# Reading a minibinder's interface with a chemotaxis protein

A lone tyrosine stands out in this site, the only aromatic residue on a long helical surface of aliphatic and polar side chains. It belongs to our target, a methyl-accepting chemotaxis protein from Gammaproteobacteria.

Here is the target's sequence: MSQDGSNLLKDTIDYSRNIDHQVELAVELIEQLNTQSSQISTIVSTITQIADQTNLLALNAAIEAARAGESGRGFAVVADEVRLLASRTTSSTDEIGDVVKHNQQLTSNITRQISSVAQSVKKSNELISDVSTVIEKIAGSAQNVTDTVSSLSIDRKAG

We began with a minibinder of 65 residues, folded into two helices: SPNSPRGGLLRKLERQARQLRGDAAELRRTLDALSRAAPGVRAPHIAGFRRFADALERFADEALA

Every structure here was computed, and every effect on binding was judged from a predicted interface, with nothing measured. At each step a script edited the best design so far, which I will call the parent.

## The second helix and the target's N-terminal stretch

Our first edit was Ala55→Ser, in the binder's second helix, where the alanine rested against the target's Met1. In terms of predicted binding, this edit made the binder far superior to the starting design, and the variant became the parent. The serine only grazed Met1. Elsewhere, binder Phe59 gained a contact with target Ala142, and binder Asp23 stopped packing against target Lys137. The helices may have settled a little differently, but these contacts hardly explain so large a gain.

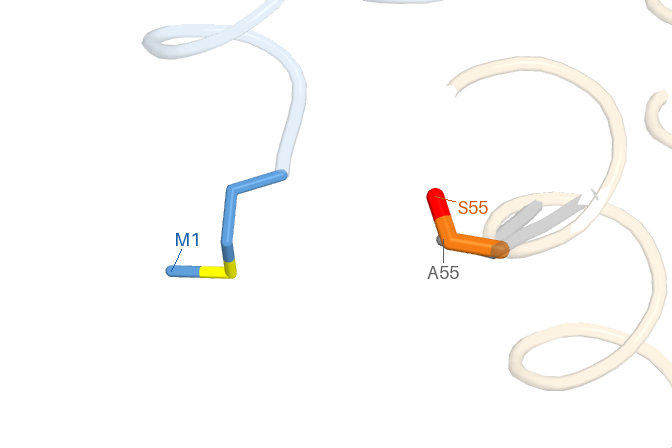
Ala55→Ser beside target Met1, with the old side chain in gray, the new one in orange and the target in blue. Only one of the repeated predictions is pictured each time, with dashes for its possible hydrogen bonds; the discussion ignores those that don't recur across predictions.

Next came Phe49→Leu, on the same helix. The phenylalanine lay among the target's Leu8, Leu9, Thr12 and Val131. When modeled, the edit appeared to impair binding severely, and we kept the parent. The binder could no longer be placed reliably on the target, so we had no new contacts to read. Lost bulk is a tempting explanation, but only a guess.

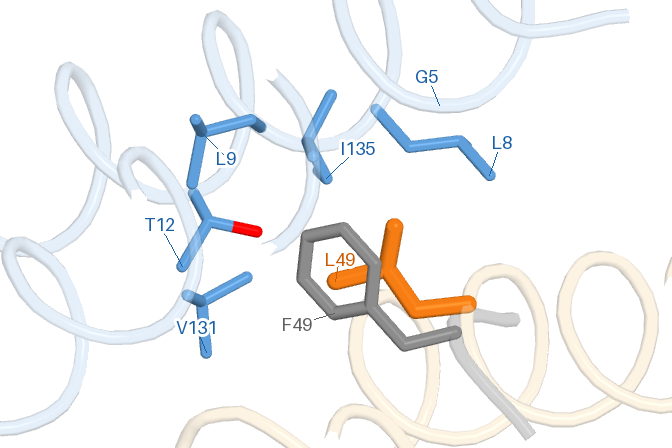
Phe49→Leu among target Leu8, Leu9, Thr12, Val131 and Ile135.

## Along the first helix

The following step combined Glu26→Tyr and Ala37→Gln. The glutamate had touched target Val134 and formed a salt bridge with Lys137, while the alanine sat against target Lys123. According to the structural model, the pair sharply decreased binding, and neither edit was kept. No dependable arrangement of the complex emerged. Losing the charge pair could have hurt, as could crowding at position 37, and we cannot separate the two.

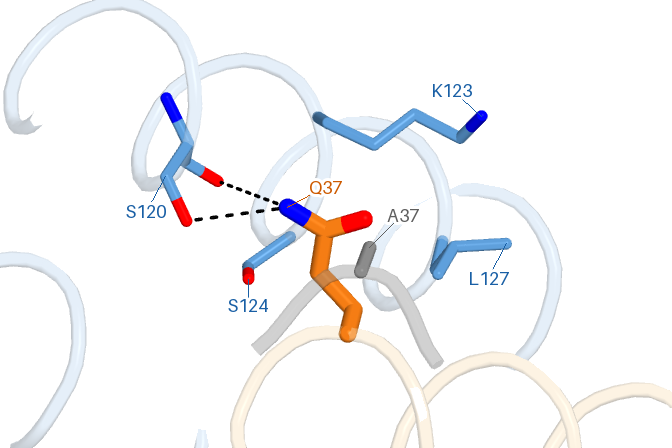
Ala37→Gln near target Ser120, Lys123, Ser124 and Leu127.

Then came Leu13→Thr, at a leucine that nestled against the target's Val145, Thr148 and Val149. As far as binding went, the edit presumably left the binder far inferior to the parent, and it was dropped. The binding geometry became uncertain. Threonine is short and branches close to the backbone, so it may have both reached the patch poorly and unsettled the helix.

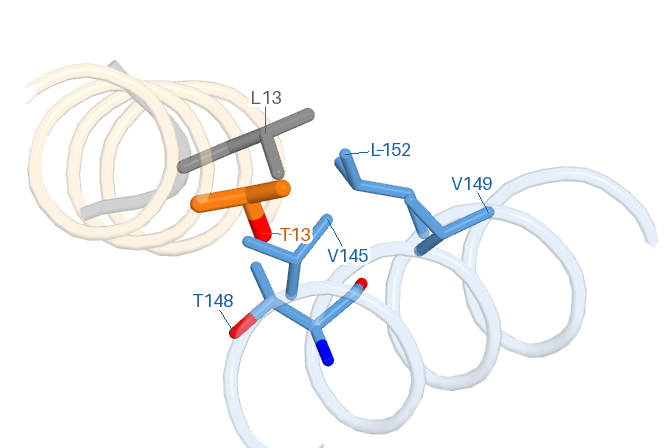
Leu13→Thr, laid onto the parent's pose, with target Val145, Thr148, Val149 and Leu152.

## The middle of the site and the patch around target Leu152

Asp23→Glu and Leu56→Met arrived together, one on each helix. Both old residues touched target Ile138, and the aspartate also hydrogen-bonded to Ser141. What was modeled here appeared to enhance binding, so both edits entered the parent. Glu23 kept the hydrogen bond and leaned on target Lys137, while Met56 reached target Met1 as well as Ile138. Binder Leu20 also met Ile138. The flexible methionine may have filled the space better, though this step alone could not assign the credit.

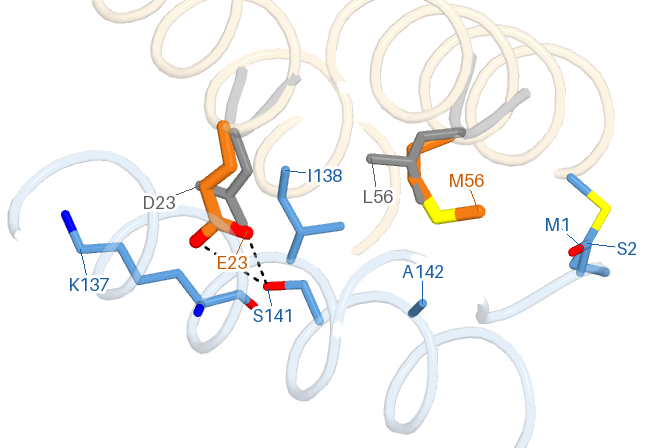
Asp23→Glu and Leu56→Met with target Met1, Lys137, Ile138 and Ser141.

Another pair followed, Arg6→Lys and Leu13→His. The arginine had lain against target Leu152 and hydrogen-bonded to its backbone, and the leucine had covered Val145, Thr148 and Val149. According to the model, binding was essentially unaffected, and the parent stayed. Lys6 found no lasting partner, but His13 met target Thr148 and Leu152. Perhaps histidine's ring supplied the reach that threonine lacked, although the accompanying edit clouds the comparison.

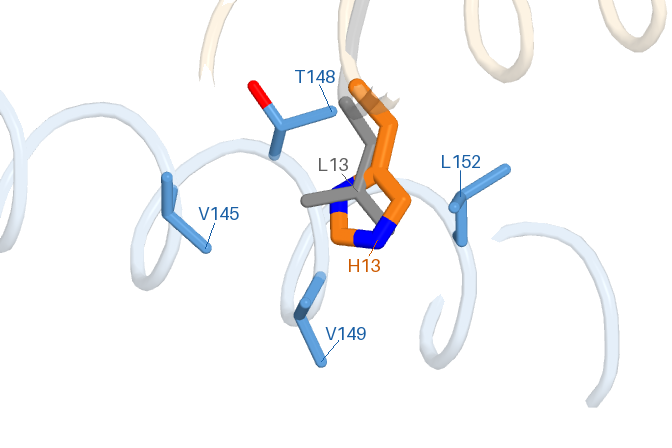
Leu13→His facing target Val145, Thr148, Val149 and Leu152.

Glu23→Asp then shortened the side chain that touched target Lys137 and hydrogen-bonded to Ser141. In terms of expected binding, this put the binder on par with the parent, which kept its glutamate. The aspartate held both contacts and also touched Ile138. Notice what this isolates: with Met56 present, either acid served, so the methionine probably accounted for the earlier gain.

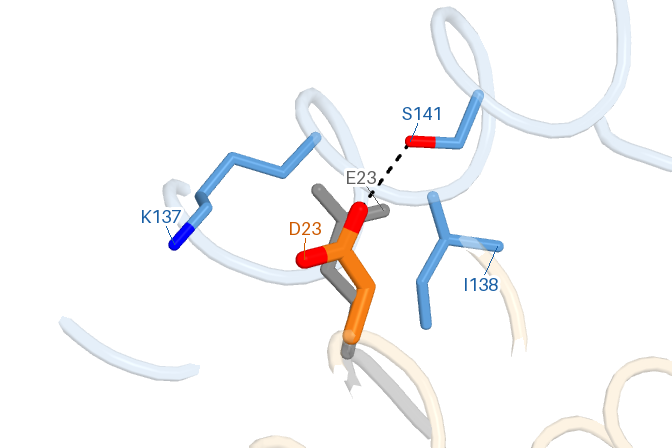
Glu23→Asp beside target Lys137, Ile138 and Ser141.

## The hydrophobic center and its polar flank

With Phe49→Asn we returned to the binder's phenylalanine, whose ring now contacted target Leu8, Leu9, Thr12, Val131 and Ile135. Once modeled, the edit appeared to leave binding about the same, and it was not adopted. Asparagine merely brushed its neighbors. Binder Leu31 and His45 picked up target Val131 and Leu8, respectively, while binder Arg42 lost its hydrogen bonds. So lost bulk alone cannot explain the leucine result. The parent had changed in between, and the contacts do not resolve the difference.

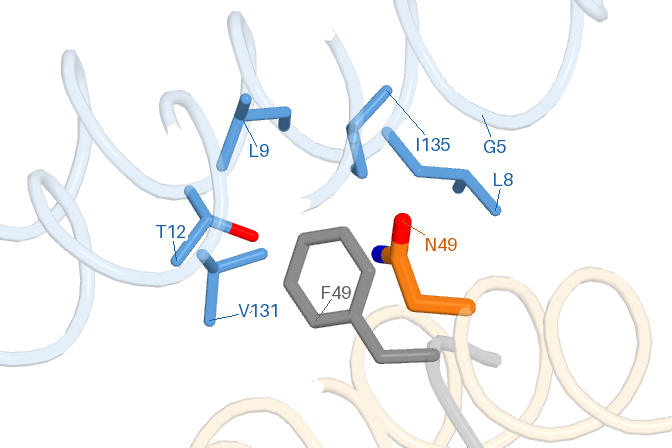
Phe49→Asn among target Gly5, Leu8, Leu9, Thr12, Val131 and Ile135.

Glu23→Leu removed the acid that lay along target Lys137 and bonded to Ser141. The model predicted no real change in binding, so glutamate remained. Leucine settled against Lys137 and Ile138 without the hydrogen bond, and binder Glu26 lost its salt bridge to Lys137. Nonpolar contact plausibly made up for the polar losses.

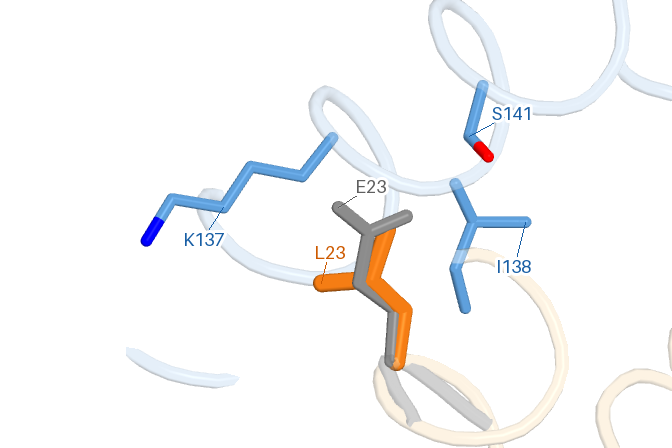
Glu23→Leu with target Lys137, Ile138 and Ser141.

Two turns away, Gln16→Phe replaced a glutamine that touched target Asn144 and hydrogen-bonded to Thr148. For binding the target, this presumably made the design much worse than the parent, and it was set aside. The prediction offered no trustworthy placement. A rigid ring cannot replace the amide's hydrogen bond, and it may also have been too bulky for this polar spot.

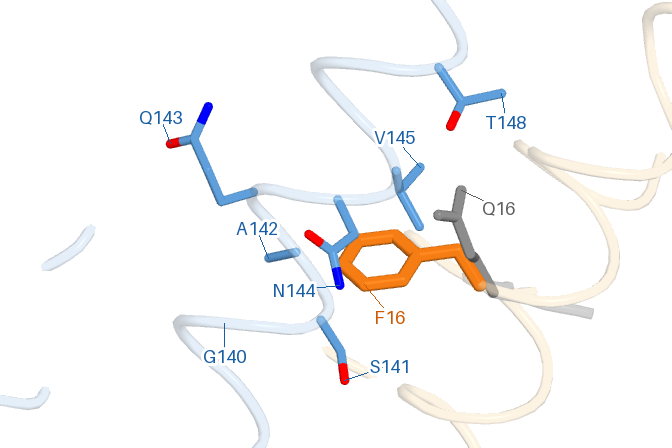
Gln16→Phe, laid onto the parent's pose, near target Ser141, Asn144, Val145 and Thr148.

## Around target Tyr15, and along the rim

Now consider Arg42→Asn, at the start of the second helix. The arginine lay against target Tyr15 and Ile128 and hydrogen-bonded to Ser16, Ser124 and Asn125. The modeled edit appeared to leave binding unaffected, and the parent stood. Asparagine retained only the contact with Tyr15. This suggests that arginine's hydrogen bonds brought little net benefit, as often happens where water competes for the same partners.

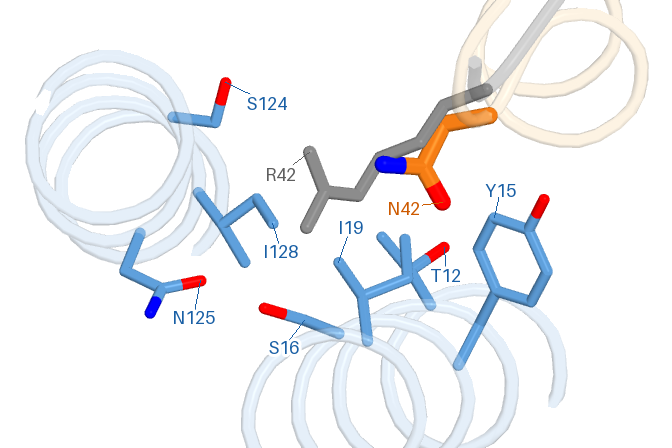
Arg42→Asn near target Tyr15, Ser16, Ser124, Asn125 and Ile128.

On the first helix, Gln19→Lys changed a residue that only skimmed target Ser141. According to the structural model, binding stayed much as it was, and the edit was not carried forward. Lysine skimmed the same serine, so the added charge probably lay too far out on the rim to matter.

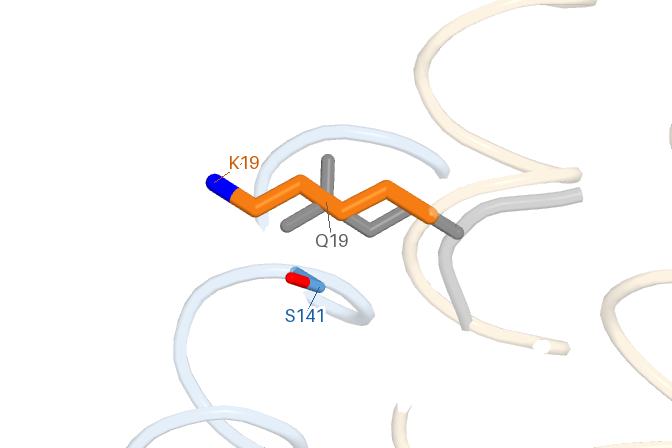
Gln19→Lys beside target Ser141.

Arg42→Tyr again replaced the arginine, with its packing against target Tyr15 and Ile128 and its network of hydrogen bonds. In terms of predicted binding, this made the binder superior to the parent, whose place it took. Tyrosine made none of those bonds, but it spread across target Thr12, Tyr15, Ser16 and Ile128, while binder His45 let go of target Asp11. A broad ring seemingly covered this patch better than either flexible arginine or small asparagine.

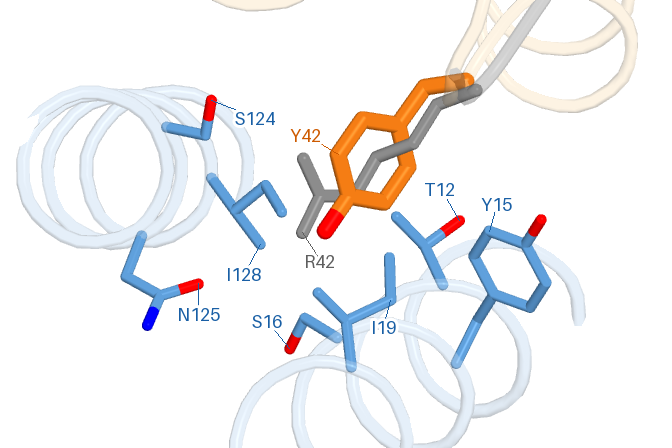
Arg42→Tyr with target Thr12, Tyr15, Ser16 and Ile128.

The next step joined Glu26→Gly with Tyr42→Arg. The glutamate had held target Val134 and Lys137, and the tyrosine covered the patch we just saw. Modeled together, the edits appeared to impair binding greatly, and both were discarded. Gly26 had no stable contact, while Arg42 touched target Tyr15 and Ile128 and bonded to Ser16 and Ser124. Giving up tyrosine likely explains part of the drop. Glycine may have added to it by removing contacts and loosening the helix.

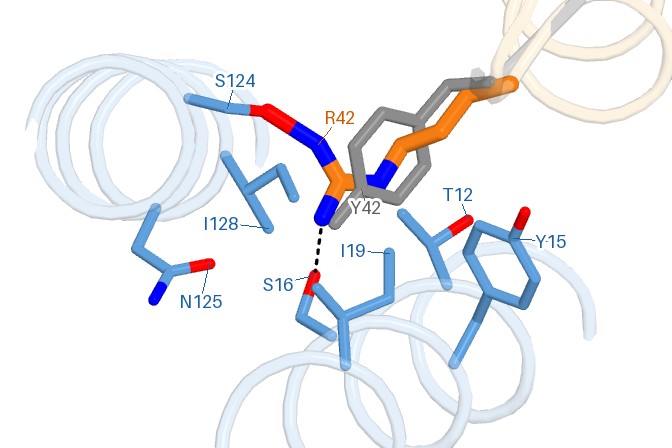
Tyr42→Arg with target Tyr15, Ser16, Ser124 and Ile128.

## The connecting loop and the second helix

Ala38→Ser, in the loop, came with Ala63→Val, near the binder's C-terminus. The first alanine was just within reach of target Ser120 and Ser124, and the second of Val145 and Val149. According to the model, the pair left binding about level, so the alanines stayed. Ser38 hydrogen-bonded to Ser124, and Val63 pressed against Val145. Such peripheral contacts perhaps buried too little surface to help.

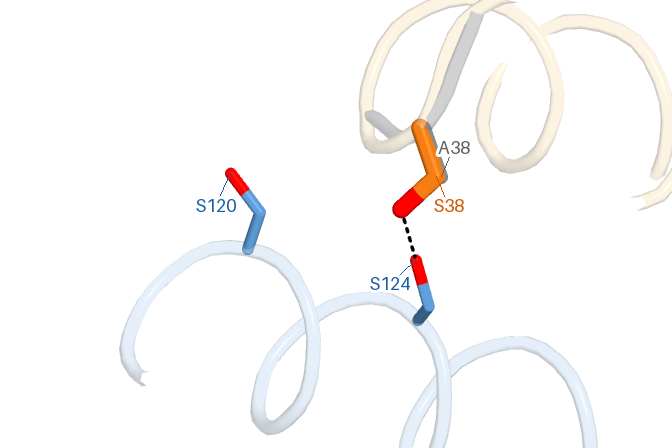
Ala38→Ser near target Ser120 and Ser124.

Tyr42→Pro exchanged the ring lying over target Thr12, Tyr15, Ser16 and Ile128. In binding terms, the variant was presumably inferior to the parent, and tyrosine was retained. Proline touched only Tyr15. Binder Val41 took up Thr12 and Ile128, but binder His45 traded Tyr15 for Asp11, and the backbone of binder Ala37 lost its hydrogen bond to target Ser120. Proline probably covered less of the patch and reshaped the neighboring turn.

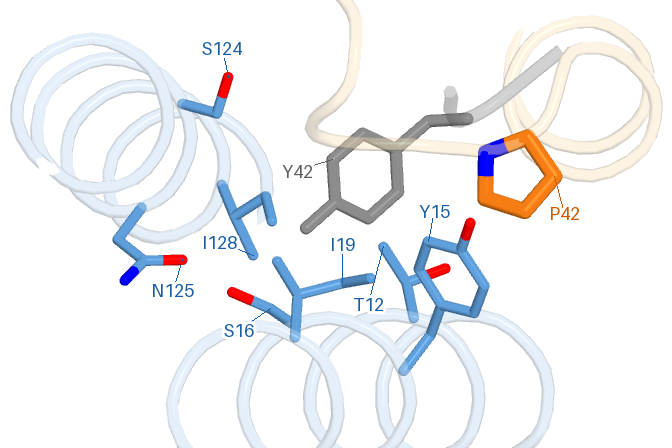
Tyr42→Pro beside target Thr12, Tyr15, Ser16 and Ile128.

Phe52→Trp enlarged a ring that rested on target Ile135 and Ile138. As modeled, the edit appeared to make little difference to binding, and the parent was kept. Tryptophan preserved those contacts, reached target Ser2 and Gly5, and hydrogen-bonded to the backbone of Met1. However, binder Leu27 lost touch with Ile135, so the gains may have been offset.

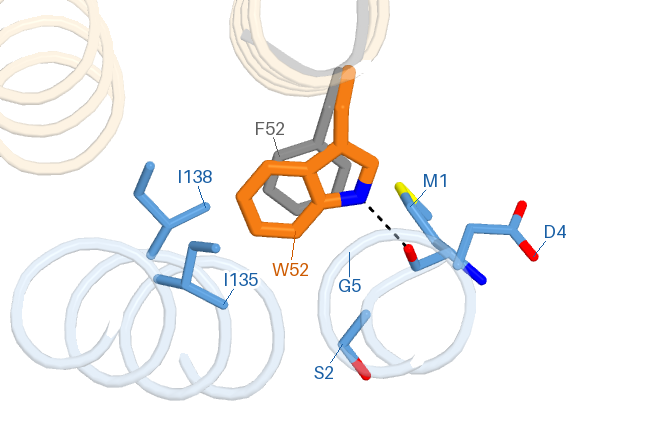
Phe52→Trp among target Met1, Ser2, Gly5, Ile135 and Ile138.

## The whole interface

The best design carried Asp23→Glu, Arg42→Tyr, Ala55→Ser and Leu56→Met. Its interface was modeled with confidence, and its predicted binding was far better than at the start.

Here is its sequence: SPNSPRGGLLRKLERQARQLRGEAAELRRTLDALSRAAPGVYAPHIAGFRRFADSMERFADEALA

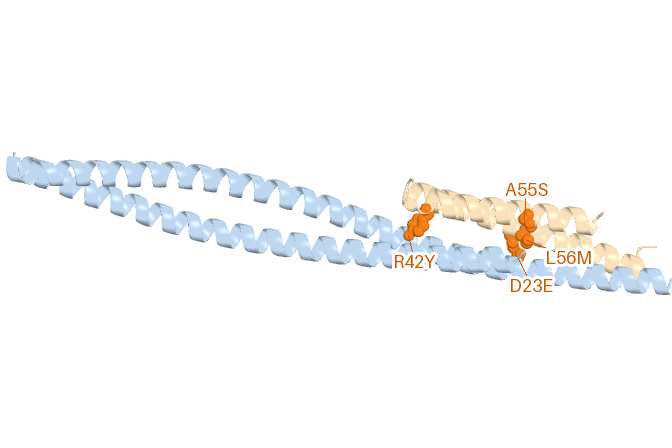
The final complex, with the target in pale blue, the binder in pale orange and the side chains that differ from the start as orange spheres.

So what did this target want? The predictions favored a long, mostly hydrophobic face. The binder's first helix supplied Leu13, Leu20, Leu27 and Leu34, along a strip running from target Leu127 to Val149. Its second helix added Phe49, Phe52 and Phe59. Around that core, the predictions preferred an aromatic tyrosine at binder position 42, against target Tyr15, a small polar serine at 55, and probably a flexible methionine at 56.

They also favored keeping the binder's Gln16, with its hydrogen bond to target Thr148. Keeping Glu26 opposite target Lys137 looked prudent, though it was never edited alone. Binder position 23 accepted either acid or leucine, 52 accepted a larger ring, and 19 accepted a positive charge.

The edits to avoid, on these predictions, were threonine at 13, phenylalanine at 16, proline at 42 and leucine at 49, even though asparagine was tolerated there. The two pairs that replaced Glu26 were also strongly disfavored. Extra hydrogen bonds at the edges brought no clear predicted benefit, and beside the target's lone tyrosine, covering the surface seemed to matter more.